# Shaping a minibinder against a Vibrio TfoX/Sxy protein

Our target is a TfoX/Sxy family DNA transformation protein from Vibrio parahaemolyticus. The site is largely helical, drawing on three stretches of the target: Asp7 to Gly17, Gln56 to Leu62, and Pro80 to Lys98.

Target sequence: MSSNVPDYVLTLLSSFGDITHRTMFGGRGIFCKGVFFAYYINETLYLRAGRDGGAQFKLMGLQCYRAANKNGLSKTRLYPVPQAWLWEPSKLFLDEVKKSLEEATRSQSDRYRHKKNPQRVRDLANMTLTKERMLKTVGILSVSELISSGPALSFVLLSQSYSNLSYRLLYELEGAINNNYWSVVSVERRKELVSELEVLNSIAAKGDVRQAQTEAYQAAHN

We begin with this 84-residue minibinder: MSEAEEFKRELERALARQQKPPPMLEFFKRMVANAGEWAKDGLMNPRNLARALRRAIEKAPEEEKPELRELLRVVEELDRRLRR

The two are predicted to dock like this:
Amino acid sequence: MSSNVPDYVLTLLSSFGDITHRTMFGGRGIFCKGVFFAYYINETLYLRAGRDGGAQFKLMGLQCYRAANKNGLSKTRLYPVPQAWLWEPSKLFLDEVKKSLEEATRSQSDRYRHKKNPQRVRDLANMTLTKERMLKTVGILSVSELISSGPALSFVLLSQSYSNLSYRLLYELEGAINNNYWSVVSVERRKELVSELEVLNSIAAKGDVRQAQTEAYQAAHN
Amino acid sequence: MSEAEEFKRELERALARQQKPPPMLEFFKRMVANAGEWAKDGLMNPRNLARALRRAIEKAPEEEKPELRELLRVVEELDRRLRR
Repeated sequence: MSSNVPDYVLTLLSSFGDITHRTMFGGRGIFCKGVFFAYYINETLYLRAGRDGGAQFKLMGLQCYRAANKNGLSKTRLYPVPQAWLWEPSKLFLDEVKKSLEEATRSQSDRYRHKKNPQRVRDLANMTLTKERMLKTVGILSVSELISSGPALSFVLLSQSYSNLSYRLLYELEGAINNNYWSVVSVERRKELVSELEVLNSIAAKGDVRQAQTEAYQAAHN
Repeated sequence: MSEAEEFKRELERALARQQKPPPMLEFFKRMVANAGEWAKDGLMNPRNLARALRRAIEKAPEEEKPELRELLRVVEELDRRLRR
């Protein structure tokens, strides 16, 4: 079956710059200025997820592309675009393409500049060297450890070593994990975070820190 | 309207439509009609659209070429204005 990208798709995507494409794993990898951001296979265009990790695609039940490898099928960060959006493009679709390309470009730049540890805690939104060092004193040494602990448990651990911490720090940790400025954390999400703190503080008062970490992690990801 | 609600509505609209490719002339008419607005938002580069139109003109049936050339003229004028 032909895997060439249709001319109208190339026209649409070229709105953002010089588009190239080449064979990749039975489909066509699509690049803008050398940055991979889209994949065309089986008459379907897939976009690389933006900074939100493809959240809106997931919410609507659209499945990521699953690539075959030696161990079976692996999830990708590539999400399908409805055919009608390609044929009758809207501002909303073009915004999604722009978000995809911006994240792909940012990710490549970050890897180039921080090859050994491309996402240090200090490099996250709302974070500073000082906040990174504070988290280190309570055993949170990496971005993946911060994500695993979550914002509420991390804040509780910090509160055990530092006095007079404001809830702004809680929202800053939430934003760091989700790559958002702290001020855009919704009122609803703020209420959820405070409720998590109340649960964690109750468990910590019982003296089971290990159990509190496990329960908070499971509750935050339920 | 939230961003999530707008996304949901646009996706549901797309899935409900009969899905077939438009004629290339209709595709370009839509692109050119929106080019000014989308260019201001950083979502369209008129120079690239003009390039695509030139390729389409070379391949088009003779009866479509006059309309495609008029679309190209509009886009080329838009490109000149935005480069000032």

Every structure and binding change here comes from a computational model assessing predicted interfaces, with nothing measured. We compare each variant with the parent sequence, the best design so far.

## 1. E3P + D41S

With E3P + D41S, the modelled interface deteriorates. The binder's Glu3, in helix 1, and Asp41, in helix 2, form salt bridges with the target's Lys99 and Lys91, respectively. Both charges go, and no reliable binding arrangement emerges. We cannot tell which substitution is responsible.

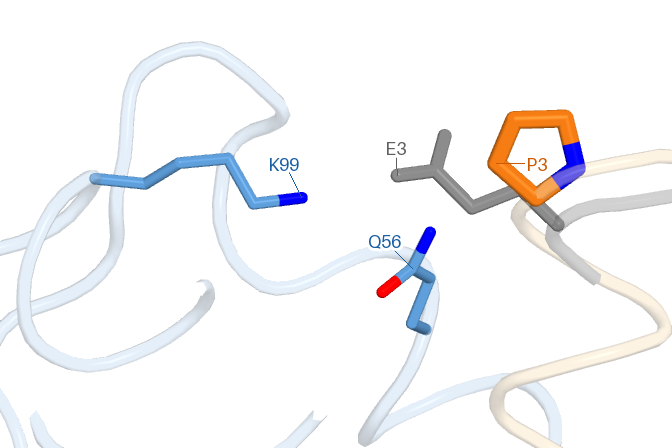
E3P near the target's Gln56 and Lys99, with the old side chain gray, the new one orange and target residues blue. Here and below, any dashes link polar atoms that lie close in one sampled model; the text follows the consensus of the predictions, so the two can differ.

## 2. D41G + M44E

D41G + M44E scores below the parent. Glycine gives up the bridge to the target's Lys91, while glutamate puts a charge where the binder's loop residue Met44 rests against target Ser15. Either might explain why the docking becomes uncertain.

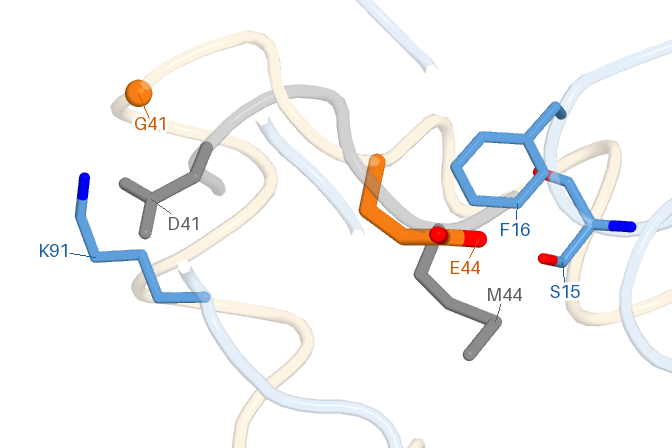
D41G + M44E with the target's Ser15, Phe16 and Lys91.

## 3. R17V

R17V is predicted to be deleterious. From the loop after helix 1, the binder's Arg17 pairs with the target's Glu88. Valine lacks both the charge and the reach, and the model cannot place this variant with confidence.

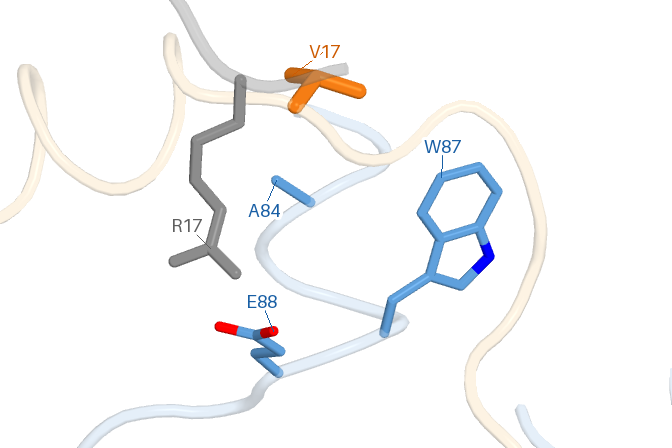
R17V beside target residues Ala84, Trp87 and Glu88.

## 4. W38L + L43I

The modelled interface deteriorates with W38L + L43I. The binder's Trp38, in helix 2, and Leu43, in the following loop, both lie against the target's Leu94. Shrinking one and reshaping the other may loosen that packing, though the resulting complex is too uncertain to say.

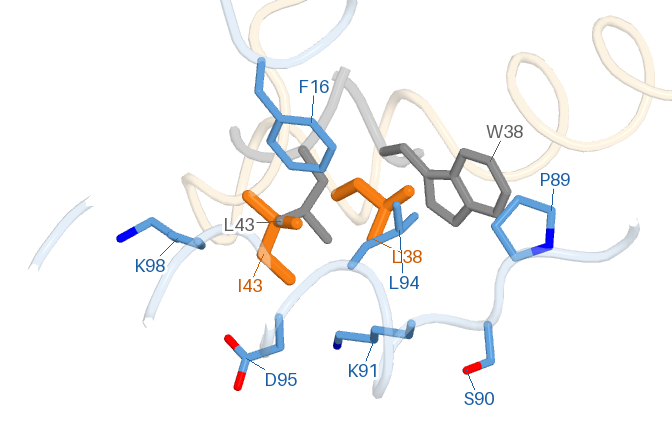
W38L + L43I with the target's Phe16, Lys91, Leu94 and Lys98.

## 5. E12K + A14H

E12K + A14H scores below the parent. In binder helix 1, Glu12 only grazes the target's Met60, while Ala14 sits against target Trp85. Histidine could crowd that spot, but the charge reversal comes with it, and we have no dependable structure to inspect.

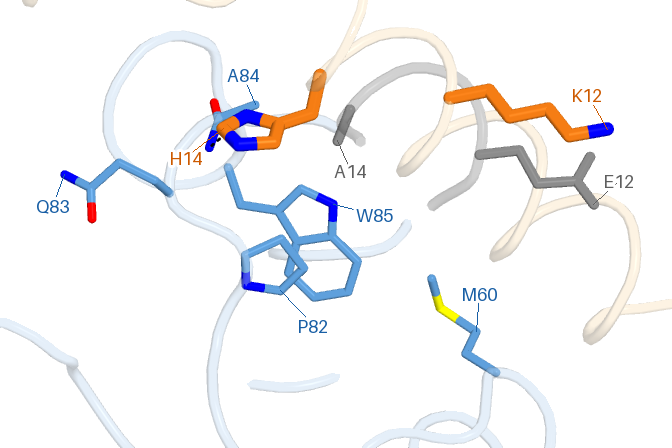
E12K + A14H near the target's Met60, Pro82 and Trp85.

## 6. F27N + W38V

F27N + W38V is predicted to be deleterious. Binder helix 2 loses Phe27, which meets the target's Thr11, and Trp38, which meets target Ser90 and Leu94. Removing so much aromatic surface plausibly explains why no convincing complex forms.

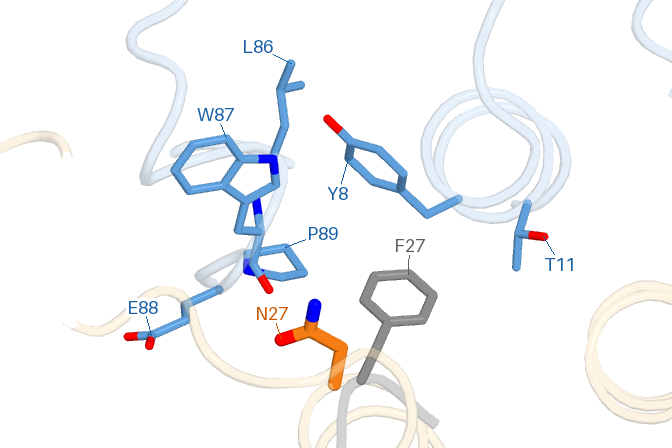
F27N, overlaid on the earlier pose, near the target's Tyr8, Thr11 and Trp87.

## 7. L11Y

With L11Y, the modelled interface improves greatly. In binder helix 1, Leu11 contacts the target's Met60, Leu62, Pro82 and Trp85. Tyrosine keeps these, reaches target Phe57, Pro80 and Val81, and hydrogen-bonds to the Pro80 backbone. The larger ring appears to fill this hydrophobic patch better, even though the binder's Glu3 and Lys59 lose their salt bridges. We carry Tyr11 forward.

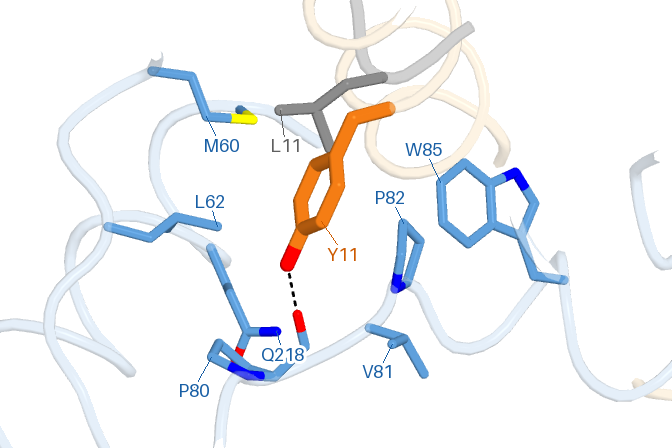
L11Y among the target's Met60, Leu62, Pro80, Val81, Pro82 and Trp85.

## 8. L43I

L43I scores below the new parent. Isoleucine in this binder loop keeps the target's Lys91 and Leu94 and gains Phe16, but lets go of Asp95 and Lys98. The binder's Tyr11 also stops packing against target Pro80, so branching nearer the backbone may shift the overall fit.

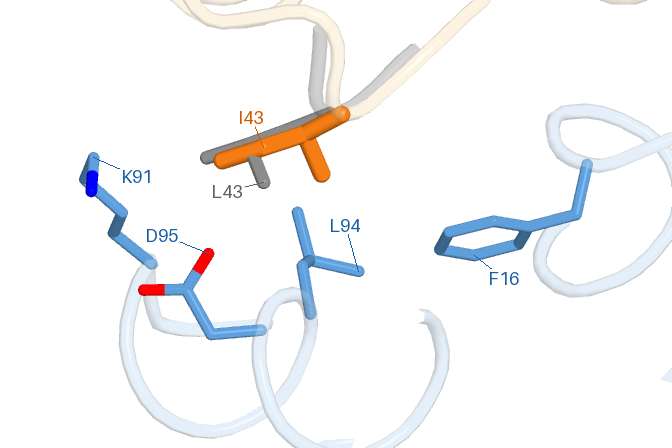
L43I, with the old binder overlaid on the new pose, near target Phe16, Lys91, Leu94 and Asp95.

## 9. E12R

E12R is predicted to be neutral. The binder's Glu12 has no consistent partner, and arginine merely brushes the target's Lys206. Charge seems to matter little at this peripheral position, and we keep the parent.

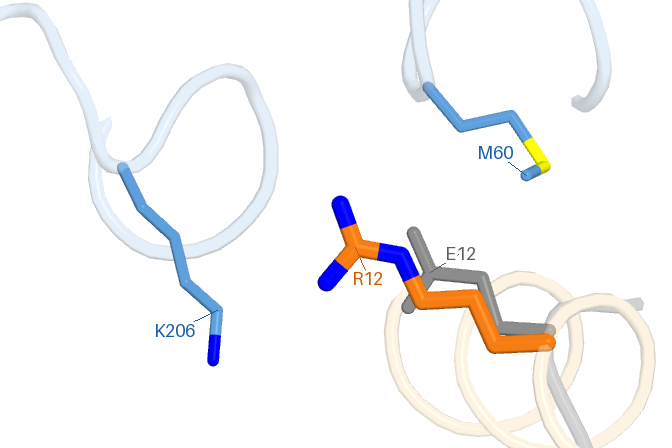
E12R, with the old binder superimposed on the new pose, near target Met60 and Lys206.

## 10. F7R + L49V

F7R + L49V scores far below the parent. In binder helix 1, Phe7 nestles among the target's Gln56, Phe57, Met60, Trp85 and Glu96, whereas Leu49, in helix 3, only skims target Ser15. Replacing that well-packed ring with a charge is the likelier reason the docking becomes unreliable, although neither substitution is tested alone.

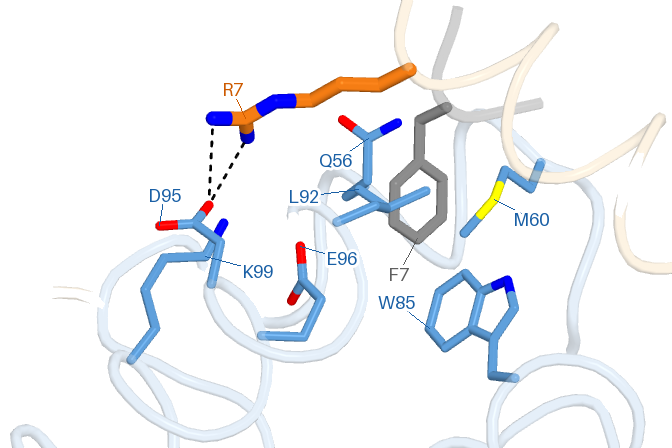
F7R with the target's Gln56, Met60, Trp85 and Glu96.

## 11. Y11W

Y11W leaves the modelled interface about as good as before. Tryptophan retains the target's Met60, Leu62, Val81, Pro82 and Trp85, but loses Phe57 and Pro80, including the hydrogen bond. This suggests that aromatic bulk matters more here than that bond. Tyr11 stays in the binder.

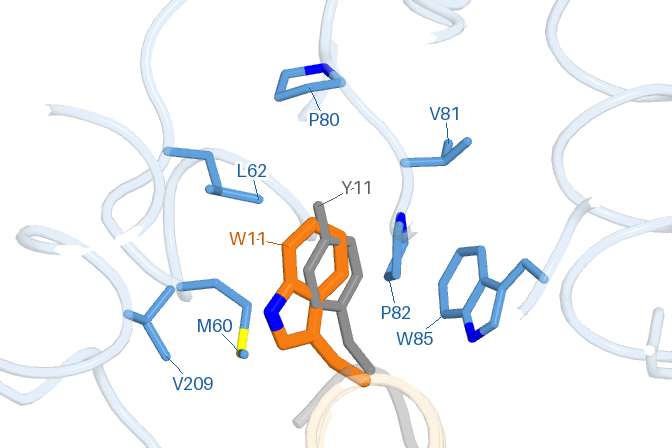
Y11W, with the old binder overlaid on the new pose, among target Met60, Leu62, Pro80, Pro82 and Trp85.

## 12. F27H + L43I

With F27H + L43I, the modelled interface improves. The binder's Phe27 lies against target Thr11, Leu12 and Trp87. Histidine keeps Thr11 and Trp87, trades Leu12 for Tyr8, and hydrogen-bonds to that tyrosine's backbone. The binder's Ile43 now meets target Phe16, Val97 and Lys98.

Since L43I alone scores below this same parent, histidine makes the difference, perhaps by combining a flat ring with a polar nitrogen. We do not know whether it needs Ile43 alongside it. Both go forward.

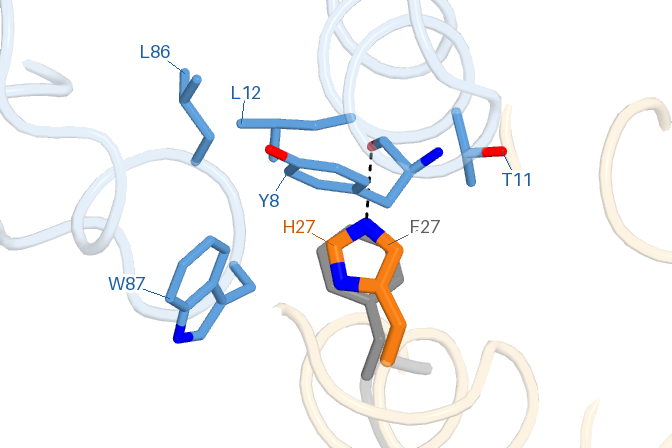
F27H beside the target's Tyr8, Thr11, Leu12 and Trp87.

## 13. R17M

R17M is predicted to be neutral. Methionine gives up the salt bridge but still lies along the target's Ala84 and Glu88. Given the earlier valine result, length may count for more than charge, although that was a different parent. The binder keeps Arg17.

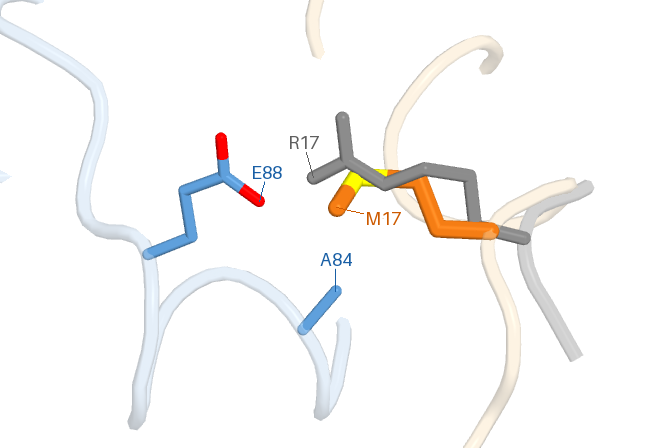
R17M next to target Ala84 and Glu88.

## 14. E6A + F7L

The modelled interface deteriorates sharply with E6A + F7L. The binder's Glu6 and Phe7 both touch the target's Leu92, and Phe7 also fits against target Phe57, Met60 and Trp85. Leucine may be too small to replace the ring, but alanine also removes packing, and no trustworthy pose remains to separate the effects.

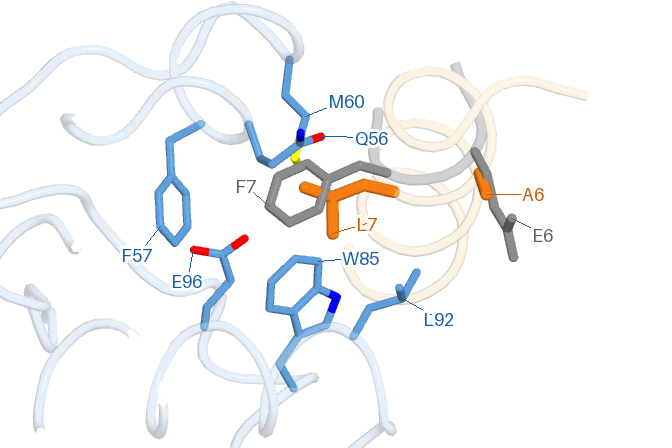
E6A + F7L with the target's Phe57, Met60, Trp85 and Leu92.

## 15. A14N + N45Q

A14N + N45Q scores below the parent. The binder's Asn14 keeps alanine's contacts with target Pro82 and Trp85 and adds Ala84, while loop residue Gln45 preserves the backbone hydrogen bond to target Ser15. Elsewhere, binder Trp38 loses target Leu12. An amide may suit the nonpolar surface at position 14 poorly, but the contacts do not settle it.

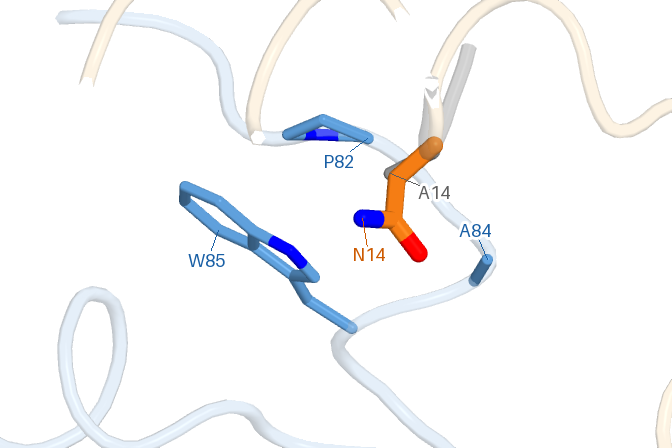
A14N, with the old binder superimposed on the new pose, beside target Pro82, Ala84 and Trp85.

## 16. M44W

M44W is predicted to be deleterious. Like methionine, tryptophan packs only against the target's Ser15, so its bulk finds no new partner. The binder's Asp41 regains its bridge to target Lys91, but binder Trp38 loses target Leu12, hinting at an unhelpful local shift.

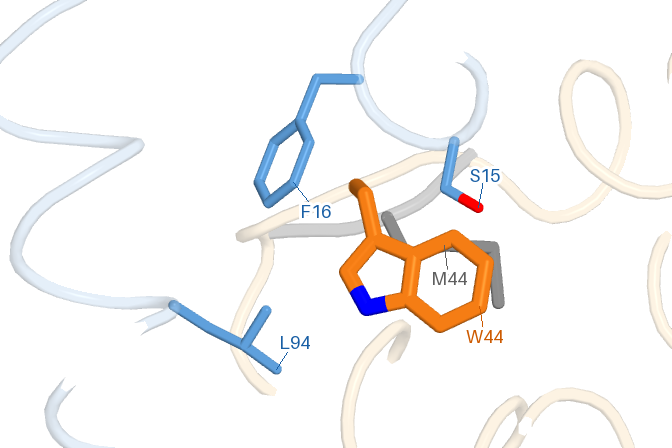
M44W, with the old binder overlaid on the new pose, near target Ser15, Phe16 and Leu94.

## 17. M31Y + M44Y

M31Y + M44Y scores far below the parent. In binder helix 2, Tyr31 keeps methionine's contacts with target Thr11 and Leu12 and adds Pro89, while binder Tyr44 stays on target Ser15. However, the binder's His27 loses its hydrogen bond and its packing against target Thr11, and binder Phe7 loses target Leu92. One or both rings may be displacing better contacts.

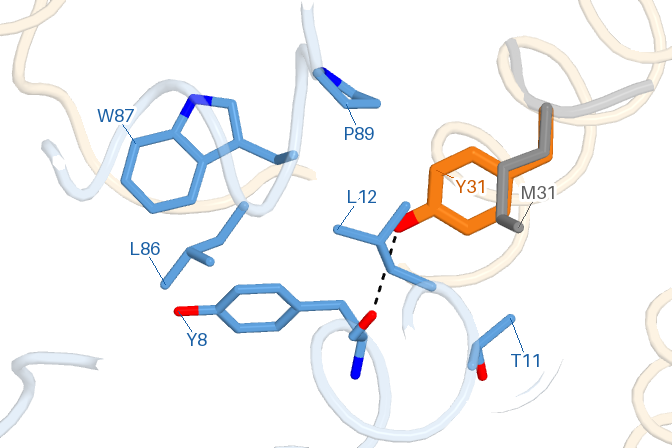
M31Y, with the old binder superimposed on the new pose, near target Thr11, Leu12 and Pro89.

## 18. F7K + H27F

F7K + H27F is predicted to be strongly deleterious. Lysine puts a charge where the binder's Phe7 meets target Phe57, Met60 and Trp85, and phenylalanine cannot make histidine's hydrogen bond to target Tyr8. Both may contribute, and the model finds no credible placement.

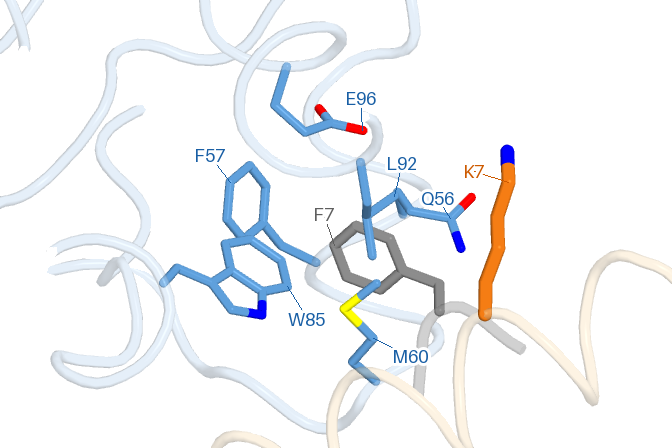
F7K among the target's Phe57, Met60, Trp85 and Leu92.

## What this target wants from a binder

The best design is variant 12, carrying L11Y + F27H + L43I. It scores far above the starting design, with a confidently predicted interface.

Final sequence: MSEAEEFKREYERALARQQKPPPMLEHFKRMVANAGEWAKDGIMNPRNLARALRRAIEKAPEEEKPELRELLRVVEELDRRLRR

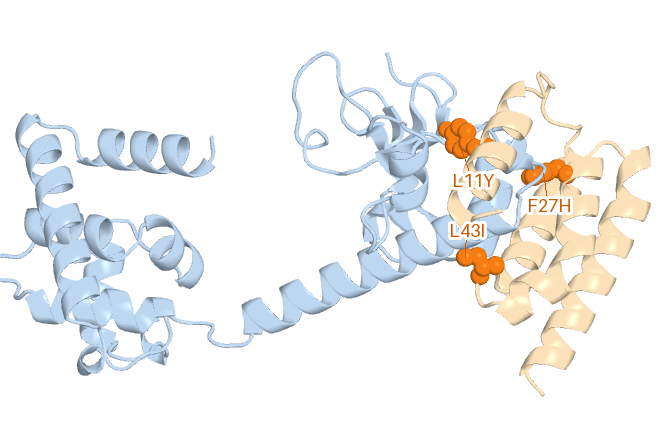
The final complex, with the target pale blue, the binder pale orange and side chains changed from the start as orange spheres.

The predictions favor a large aromatic at binder position 11, tyrosine or tryptophan, against the target's Met60, Leu62, Pro82 and Trp85. They also favor keeping Phe7 beside it: every variant replacing it fares far worse, though each carries a second substitution. In helix 2, they favor histidine at 27, reaching the target's Tyr8 backbone, at least when paired with Ile43.

More tentatively, they favor a small residue at binder position 14, a long one at 17, methionine at 31 and 44, and tryptophan at 38 against target Leu12 and Leu94. Position 12 tolerates either charge, and individual salt bridges look less important than packing. The changes to avoid are those that shrink the aromatic anchors, put a charge at position 7, or add bulky rings at 44.